The target was the DUF7736 domain-containing protein from Enterococcus.

Target sequence: MTDQEKVIFSAYTSIYISSNISAMHEYIESKIKRTLFSHELIDPEVQKEIREKVSSDYNKIDVTERKKVERALYE

Starting nanobody, numbered sequentially along the chain: QVQLQESGGGLVQAGGSLRLSCAASRSVPLIVAWNWYRQPPGMQRELVATIKRRGRTNYADSVKGRFTISRDRARNTVYLQMNSLKPEDTGVYYCNARDVNSVLTNGDGYWGQGTQVTVSS

In silico complex, binder last:
């Protein structure tokens, strides 16, 4: 999983596996087409918007690696 | 570098109890599982207990009902409570922590240096 894929995964799941918070912030803003404030990241409606805008990129992550990390985080 | 440090080992009579502790020297990355392994004299290292970040636990059959793994999130510490100790529980006990990166790479994660447990008959 590349550094950019870790950013995409973190944005989709709201569980941060990337150490680059600035890159994640910029990526999310590029997808939702607006400025994102840090307090919005815990808002369920904003989280839903982010998931919808990011889902295409999320689904392109190698399914084997994605499922490994998902299982580790949600078990 | 993150280092794990075990403590609480020692010499104990059969039937006795010990509590092992495992603490990180620094902040650790997101950890998804903590493990206790042991290496008996002249034998291969074996998994003893696991606790997942969401709290699910698993144990080796040889220790079920006698050993309990637990986590203190406030102290960032993992424990192994060992009751009804037997001579066959003798060995070096290692704490292991797996982060997301070790899951992706099938790597070992972080290890402590080990603590000796000796159970006399």
């Amino acid at each position: 999983m590349t550094d950019q894929e870790k950013v995409i995964f973190s944005a989709y799941t709201s569980i941060y596996i990337s150490s680059n918070i600035s890159a994640m912030h910029e990526y999310i803003e590029s997808k939702i087409k607006r400025t994102l404030f840090s307090h919005e990241l815990i808002d369920p409606e904003v989280q839903k918007e982010i998931r919808e805008k990011v889902s295409s990129d999320y689904n392109k992550i190698d399914v084997t690696e994605r499922k490994k990390v998902e299982r580790a985080l949600y078990e | 570098q993150v280092q794990l440090q075990e403590s609480g080992g020692g010499l104990v009579q059969a039937g006795g109890s010990l509590r092992l502790s495992c603490a990180a020297s620094r902040s650790v990355p997101l950890i998804v599982a903590w493990n206790w392994y042991r290496q008996p004299p002249g034998m291969q290292r074996e998994l003893v207990a696991t606790i997942k970040r969401r709290g699910r636990t698993n144990y080796a059959d040889s220790v079920k009902g006698r050993f309990t793994i637990s986590r203190d999130r406030a102290r960032n510490t993992v424990y192994l409570q060992m009751n009804s100790l037997k001579p066959e529980d003798t060995g070096v006990y290692y704490c292991n922590a797996r982060d997301v990166n070790s899951v992706l790479t099938n790597g070992d994660g972080y290890w402590g240096q080990g603590t000796q447990v000796t159970v006399s008959s």

The structures and binding effects described here, however plausible, were computed and not measured.

In the first step, R53W+V100L was predicted to disfavor binding relative to the starting design, which remained the template. In CDR2, W53 still lay against target L73 but lacked the arginine's hydrogen bond to its backbone, and binder K52 lost its salt bridge to target E75. In CDR3, L100 touched target I17 and V69 as the valine had. The polar losses may have outweighed the new contacts of binder L30 with target I17 and binder R54 with target L73.

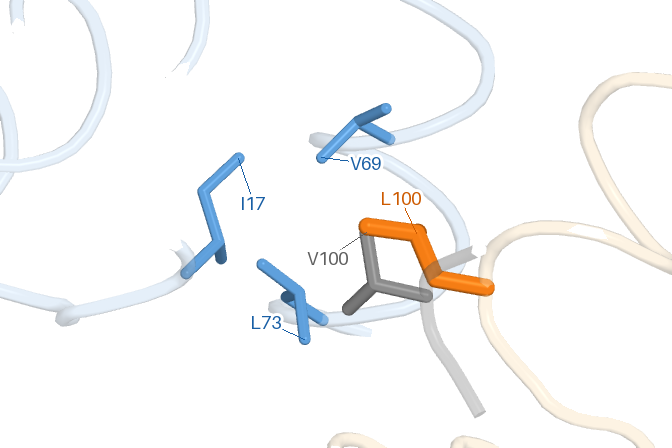
V100L beside target I17, V69 and L73, with the old side chain in gray, the new one in orange and target residues in blue. These views use one predicted model apiece and draw its polar contacts as dashes; only those that persist from model to model count as bonds in the text.

For R53K+L104F, the direction of predicted binding was sharply downward. The variant had no reliable placement on the target, so its contacts could not be read. Lysine kept the charge of R53 but not its guanidinium group, while phenylalanine put a rigid ring where CDR3's L104 had fitted against target M1, E65 and V69.

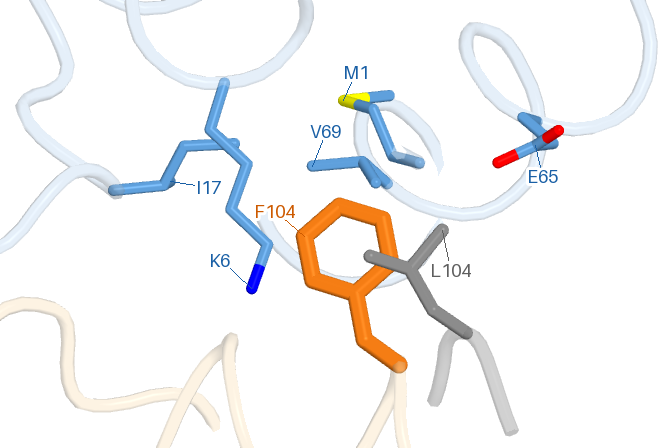
L104F with target M1, K6, I17, E65 and V69.

With R53K+V103M, modelled association was strongly disfavored relative to the template, and again no dependable complex emerged. Binder V103 had rested on the target helix at K68 and A72, where a long, flexible methionine might fit less well. Because R53K was shared with the previous step, the lysine was equally suspect.

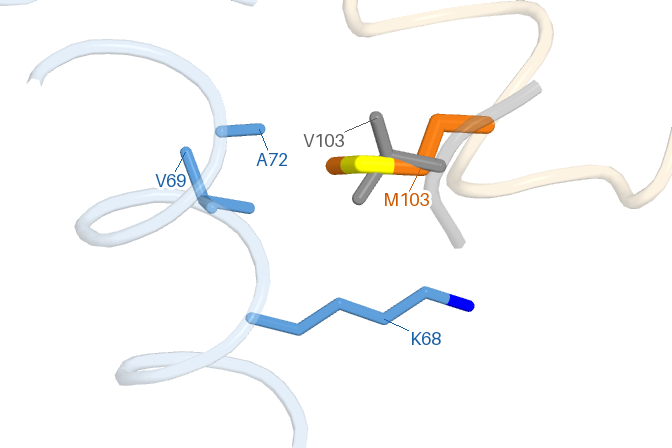
V103M with target K68, V69 and A72.

The V103L+L104H variant was predicted to be a much worse binder than the template. Its position on the target was unresolved. These CDR3 neighbors had together covered the helical face from target E65 to A72, and enlarging one while making the other more polar may have spoiled that fit.

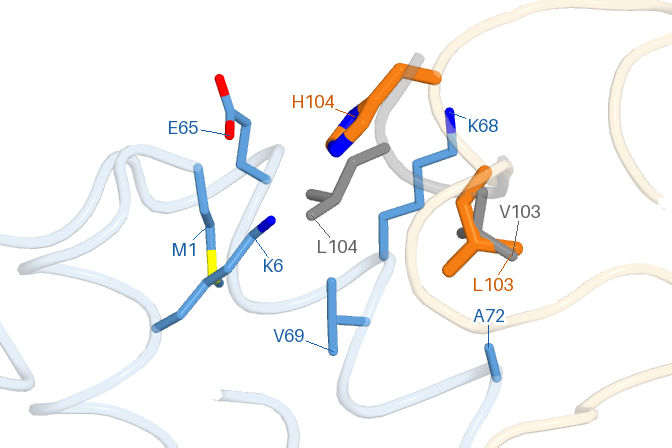
L104H and V103L with target M1, E65, K68, V69 and A72.

R53Y+R54S came next, and binding rose, per the model, making this the new template. Binder Y53 gave up the hydrogen bond to the backbone of target L73 but packed against both L73 and I15, a nonpolar pair suited to an aromatic ring. Binder R54 had leaned on target Y74 and E75, whereas the small serine hydrogen-bonded to the E75 backbone.

The gain came although binder K52 lost its salt bridge to target E75, L104 its contact with target M1, and N106 its hydrogen bond to target K68. Those interactions therefore appeared dispensable in this setting.

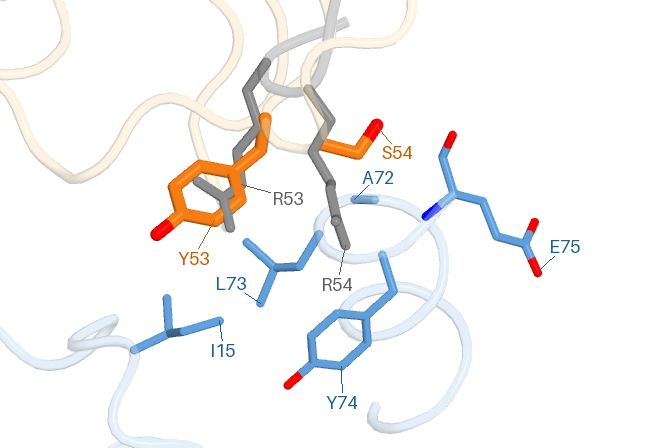
R53Y and R54S with target I15, L73, Y74 and E75.

According to the prediction, L30T+Y53R made the binder worse at holding the target. In CDR1, L30 had only grazed target I15, Y16 and L73, and the threonine settled against I17. The restored R53 touched target L73 but not I15. Binder V103 and N106 gained hydrogen bonds to target K68, and L104 regained target M1, yet this apparently did not offset the thinner nonpolar cover around I15.

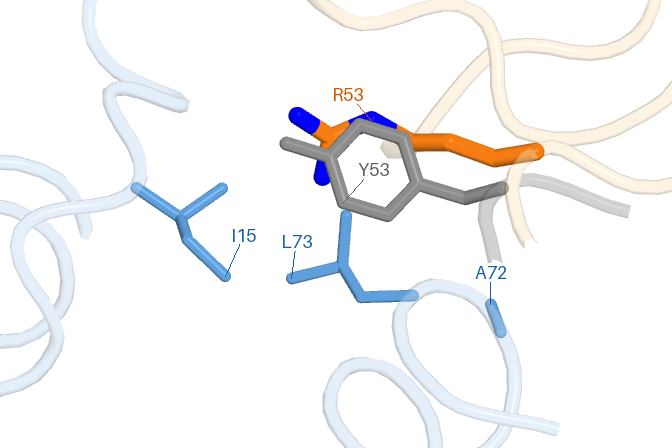
Y53R with target I15, A72 and L73.

S54G+R56Y, both in CDR2, was computed to disfavor binding strongly, and gave no trustworthy binding geometry. Glycine removed the serine hydroxyl, a likely partner for the backbone of target E75, and could have loosened the loop. Binder R56 had made only glancing contact with E75, but tyrosine took away a positive charge near that acidic residue.

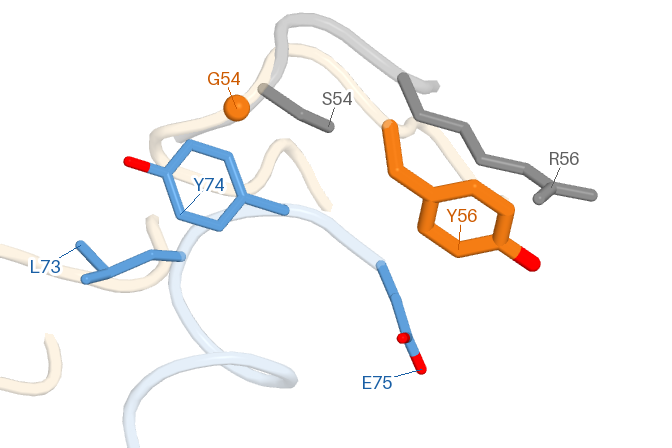
S54G and R56Y with target L73, Y74 and E75.

Predicted binding also fell steeply with L30T+S54P, leaving the complex ill-defined. An earlier variant carrying L30T had still docked, which cast some suspicion on the proline. It could not donate a hydrogen bond to target E75 as S54 probably had, and it would have constrained the CDR2 backbone.

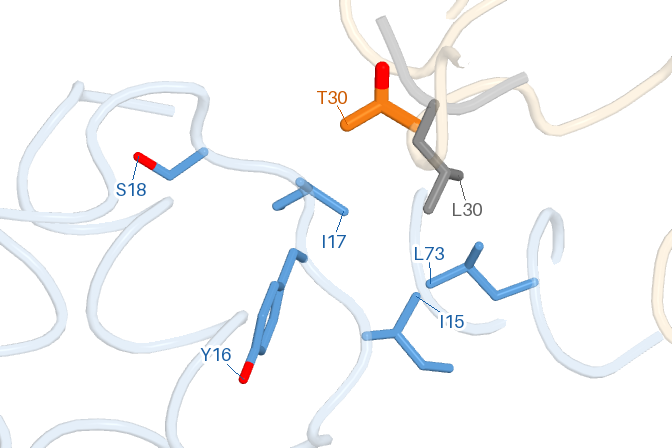
L30T, laid onto the template's pose, with target I15, Y16, I17, S18 and L73.

For the binder carrying V32W+K52Y, predicted association was far weaker than for the template, with no convincing docked arrangement. CDR1's V32 had sat directly against target A72, where there may have been too little room for tryptophan. K52Y added more bulk and removed a positive charge at the fringe of target E75.

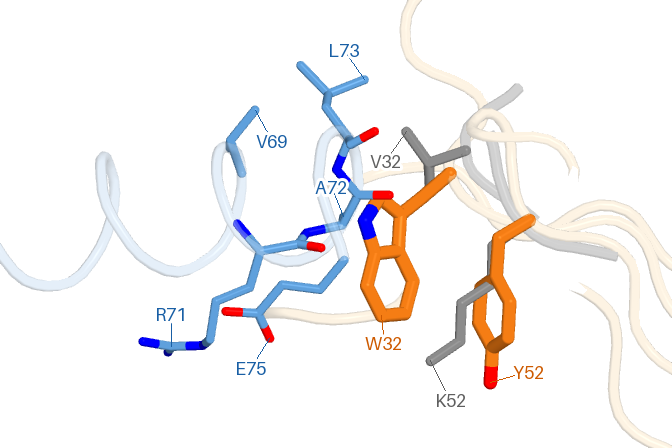
V32W and K52Y, laid onto the template's pose, with target V69, R71, A72, L73 and E75.

The N101E+L104N variant was modelled as a far poorer binder, and could not be placed with confidence. Binder N101 had hydrogen-bonded to target K6. Glutamate might in principle have paired with that lysine, but any such benefit was not evident alongside L104N, which replaced the nonpolar side chain lying on target E65 and V69 with an amide.

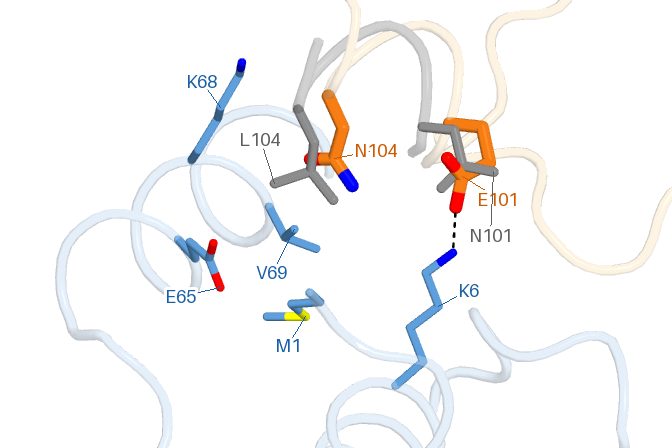
L104N and N101E with target M1, K6, E65, K68 and V69.

When Y53R+V100F was tried, binding dropped heavily, per the model, and the binding mode became uncertain. The pair removed the ring covering target I15 and L73 and put another where the compact V100 had met target I17 and V69. Since arginine at 53 had allowed docking before, crowding by F100 was a reasonable, though untested, explanation.

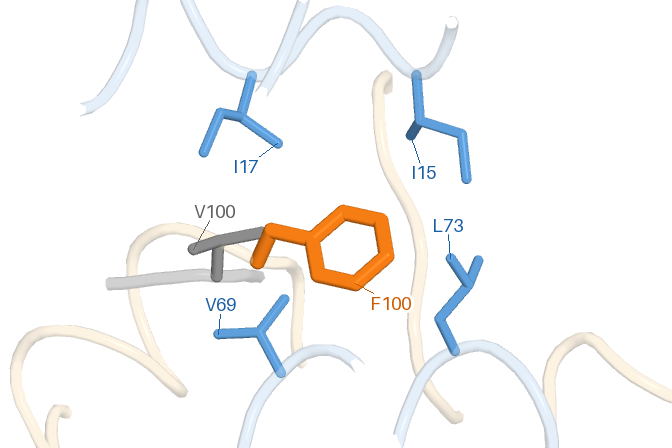
V100F with target I15, I17, V69 and L73.

The prediction was that V32E+S54T left the binder much less able to hold the target. No credible pose was found. Glutamate brought a charge to the nonpolar contact with target A72, which would be costly to bury. Threonine kept a hydroxyl for the backbone of target E75 but added a branch, so even this conservative mutation could not be cleared.

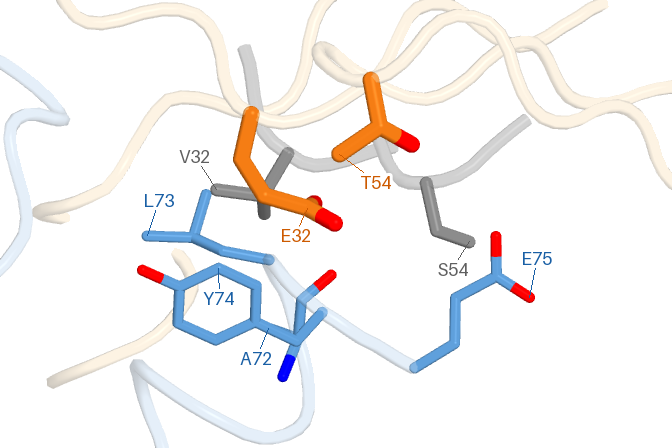
V32E and S54T with target A72, L73, Y74 and E75.

S54L+L104F was expected to work strongly against binding, and it too lacked a well-defined complex. Leucine at 54 offered no side-chain hydrogen bond to target E75, and phenylalanine again replaced the leucine resting on target E65 and V69. L104F had now accompanied a large predicted loss with different partners, suggesting a poor fit for the ring without proving it.

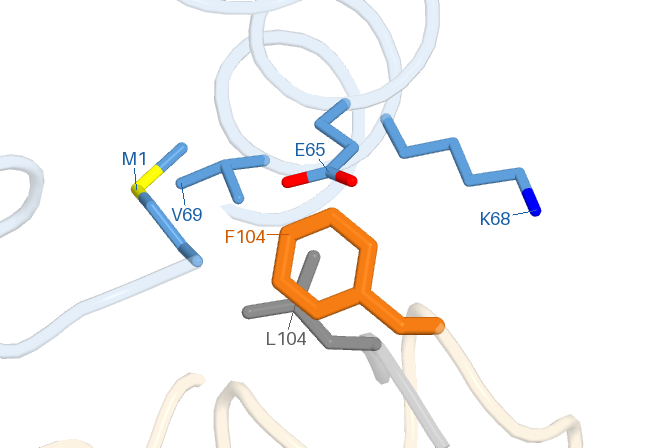
L104F with target M1, E65, K68 and V69.

For V28P+P29Q, the predicted direction of binding was upward, and the variant became the template. Neither CDR1 position had previously kept steady contact with the target. Now the backbone of P28 hydrogen-bonded to target S19, including its main chain, while Q29 packed against and hydrogen-bonded to target K6.

The effect extended beyond the mutated residues. Binder L30 packed on target I17 and paired with it backbone to backbone, and binder L104 again reached target M1. Moving the proline by one position probably reshaped CDR1 so that it could lie along the target's I17 to S19 loop, although the glutamine's contribution could not be separated from this.

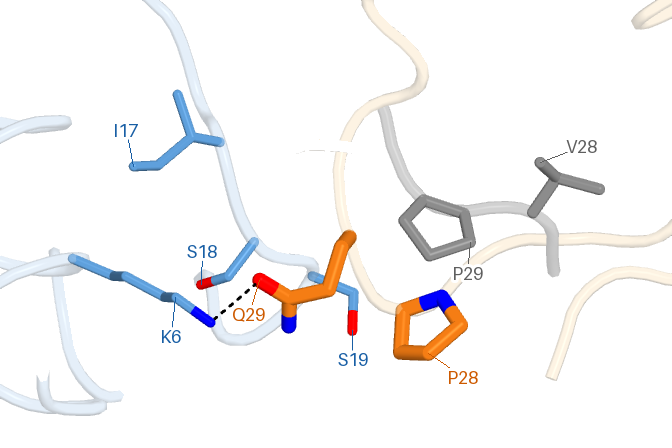
P29Q and V28P with target K6, I17, S18 and S19.

With A33Q+S102N, computed association was favored over the template, and both mutations were carried forward. Neither position 33 in CDR1 nor 102 in CDR3 touched the target consistently, before or after. Binder Q29 even lost its packing against target K6, while keeping the hydrogen bond. The contacts did not explain the improvement, though an effect on loop conformation was possible.

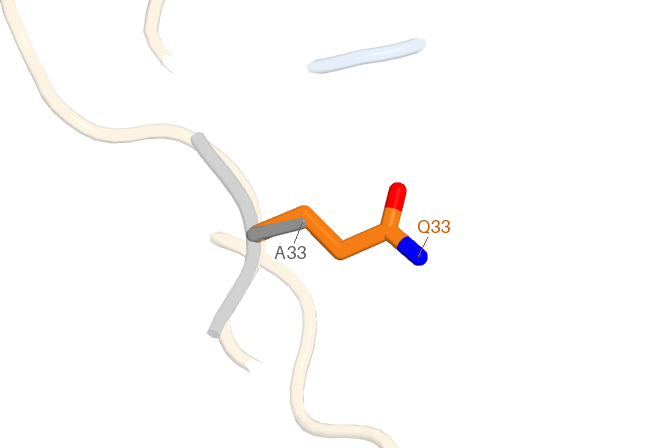
A33Q, with no target residue near enough to be drawn.

The L30I+Y53R variant was predicted to be a far worse binder than the template. Binder I30 still packed on target I17 but lost the backbone pairing with it, and the P28 to target S19 main-chain bond and the Q29 to target K6 hydrogen bond went too. Isoleucine, branched close to the backbone, may have pulled CDR1 out of register.

Meanwhile R53 hydrogen-bonded to the backbone of target L73 but left I15. New contacts from binder S54 to target E75 and from the V103 backbone to target K68 did not compensate.

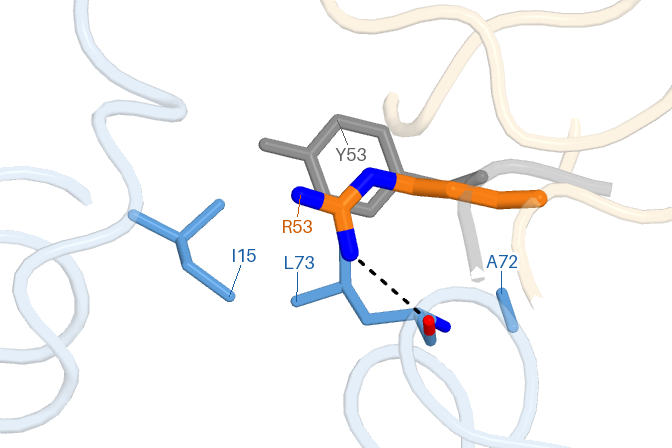
Y53R with target I15, A72 and L73.

The best design overall carried V28P+P29Q+A33Q+R53Y+R54S+S102N. Its predicted binding was far better than that of the starting nanobody, and its interface was modelled with confidence.

Final sequence: QVQLQESGGGLVQAGGSLRLSCAASRSPQLIVQWNWYRQPPGMQRELVATIKYSGRTNYADSVKGRFTISRDRARNTVYLQMNSLKPEDTGVYYCNARDVNNVLTNGDGYWGQGTQVTVSS

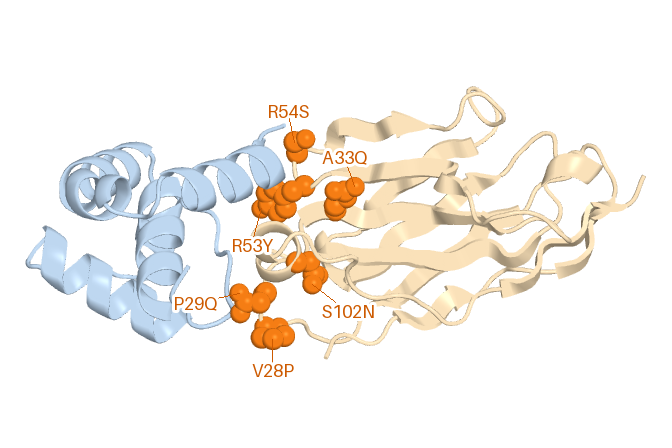
The whole final complex, with the target in pale blue, the binder in pale orange and side chains that differ from the start as orange spheres.

The predictions favored a binder that covered the target's nonpolar I15, I17, V69, A72 and L73 with modestly sized side chains and anchored itself through hydrogen bonds nearby. In CDR1, that meant P28 and L30 pairing with the backbone of target S19 and I17, an amide at 29 for target K6, and a small hydrophobic V32 against target A72. In CDR2, it meant tyrosine at 53 across target I15 and L73, with a small serine at 54. In the final model S54 rested on target Y74, and binder R56 supplied the hydrogen bond to the E75 backbone.

In CDR3, the favored residues were the original V100 on target I17 and V69, N101 at K6, V103 on K68 and A72, and L104 on M1, E65 and V69. Binder Q33 and N102 were worth keeping, for reasons that remained unclear.

The predictions argued against larger side chains at binder positions 32, 100, 103 and 104, charged or polar replacements at 32 and 104, branching near the backbone at 30, and giving up Y53 or S54. Because every mutation was made as part of a pair, these preferences were inferences about individual positions.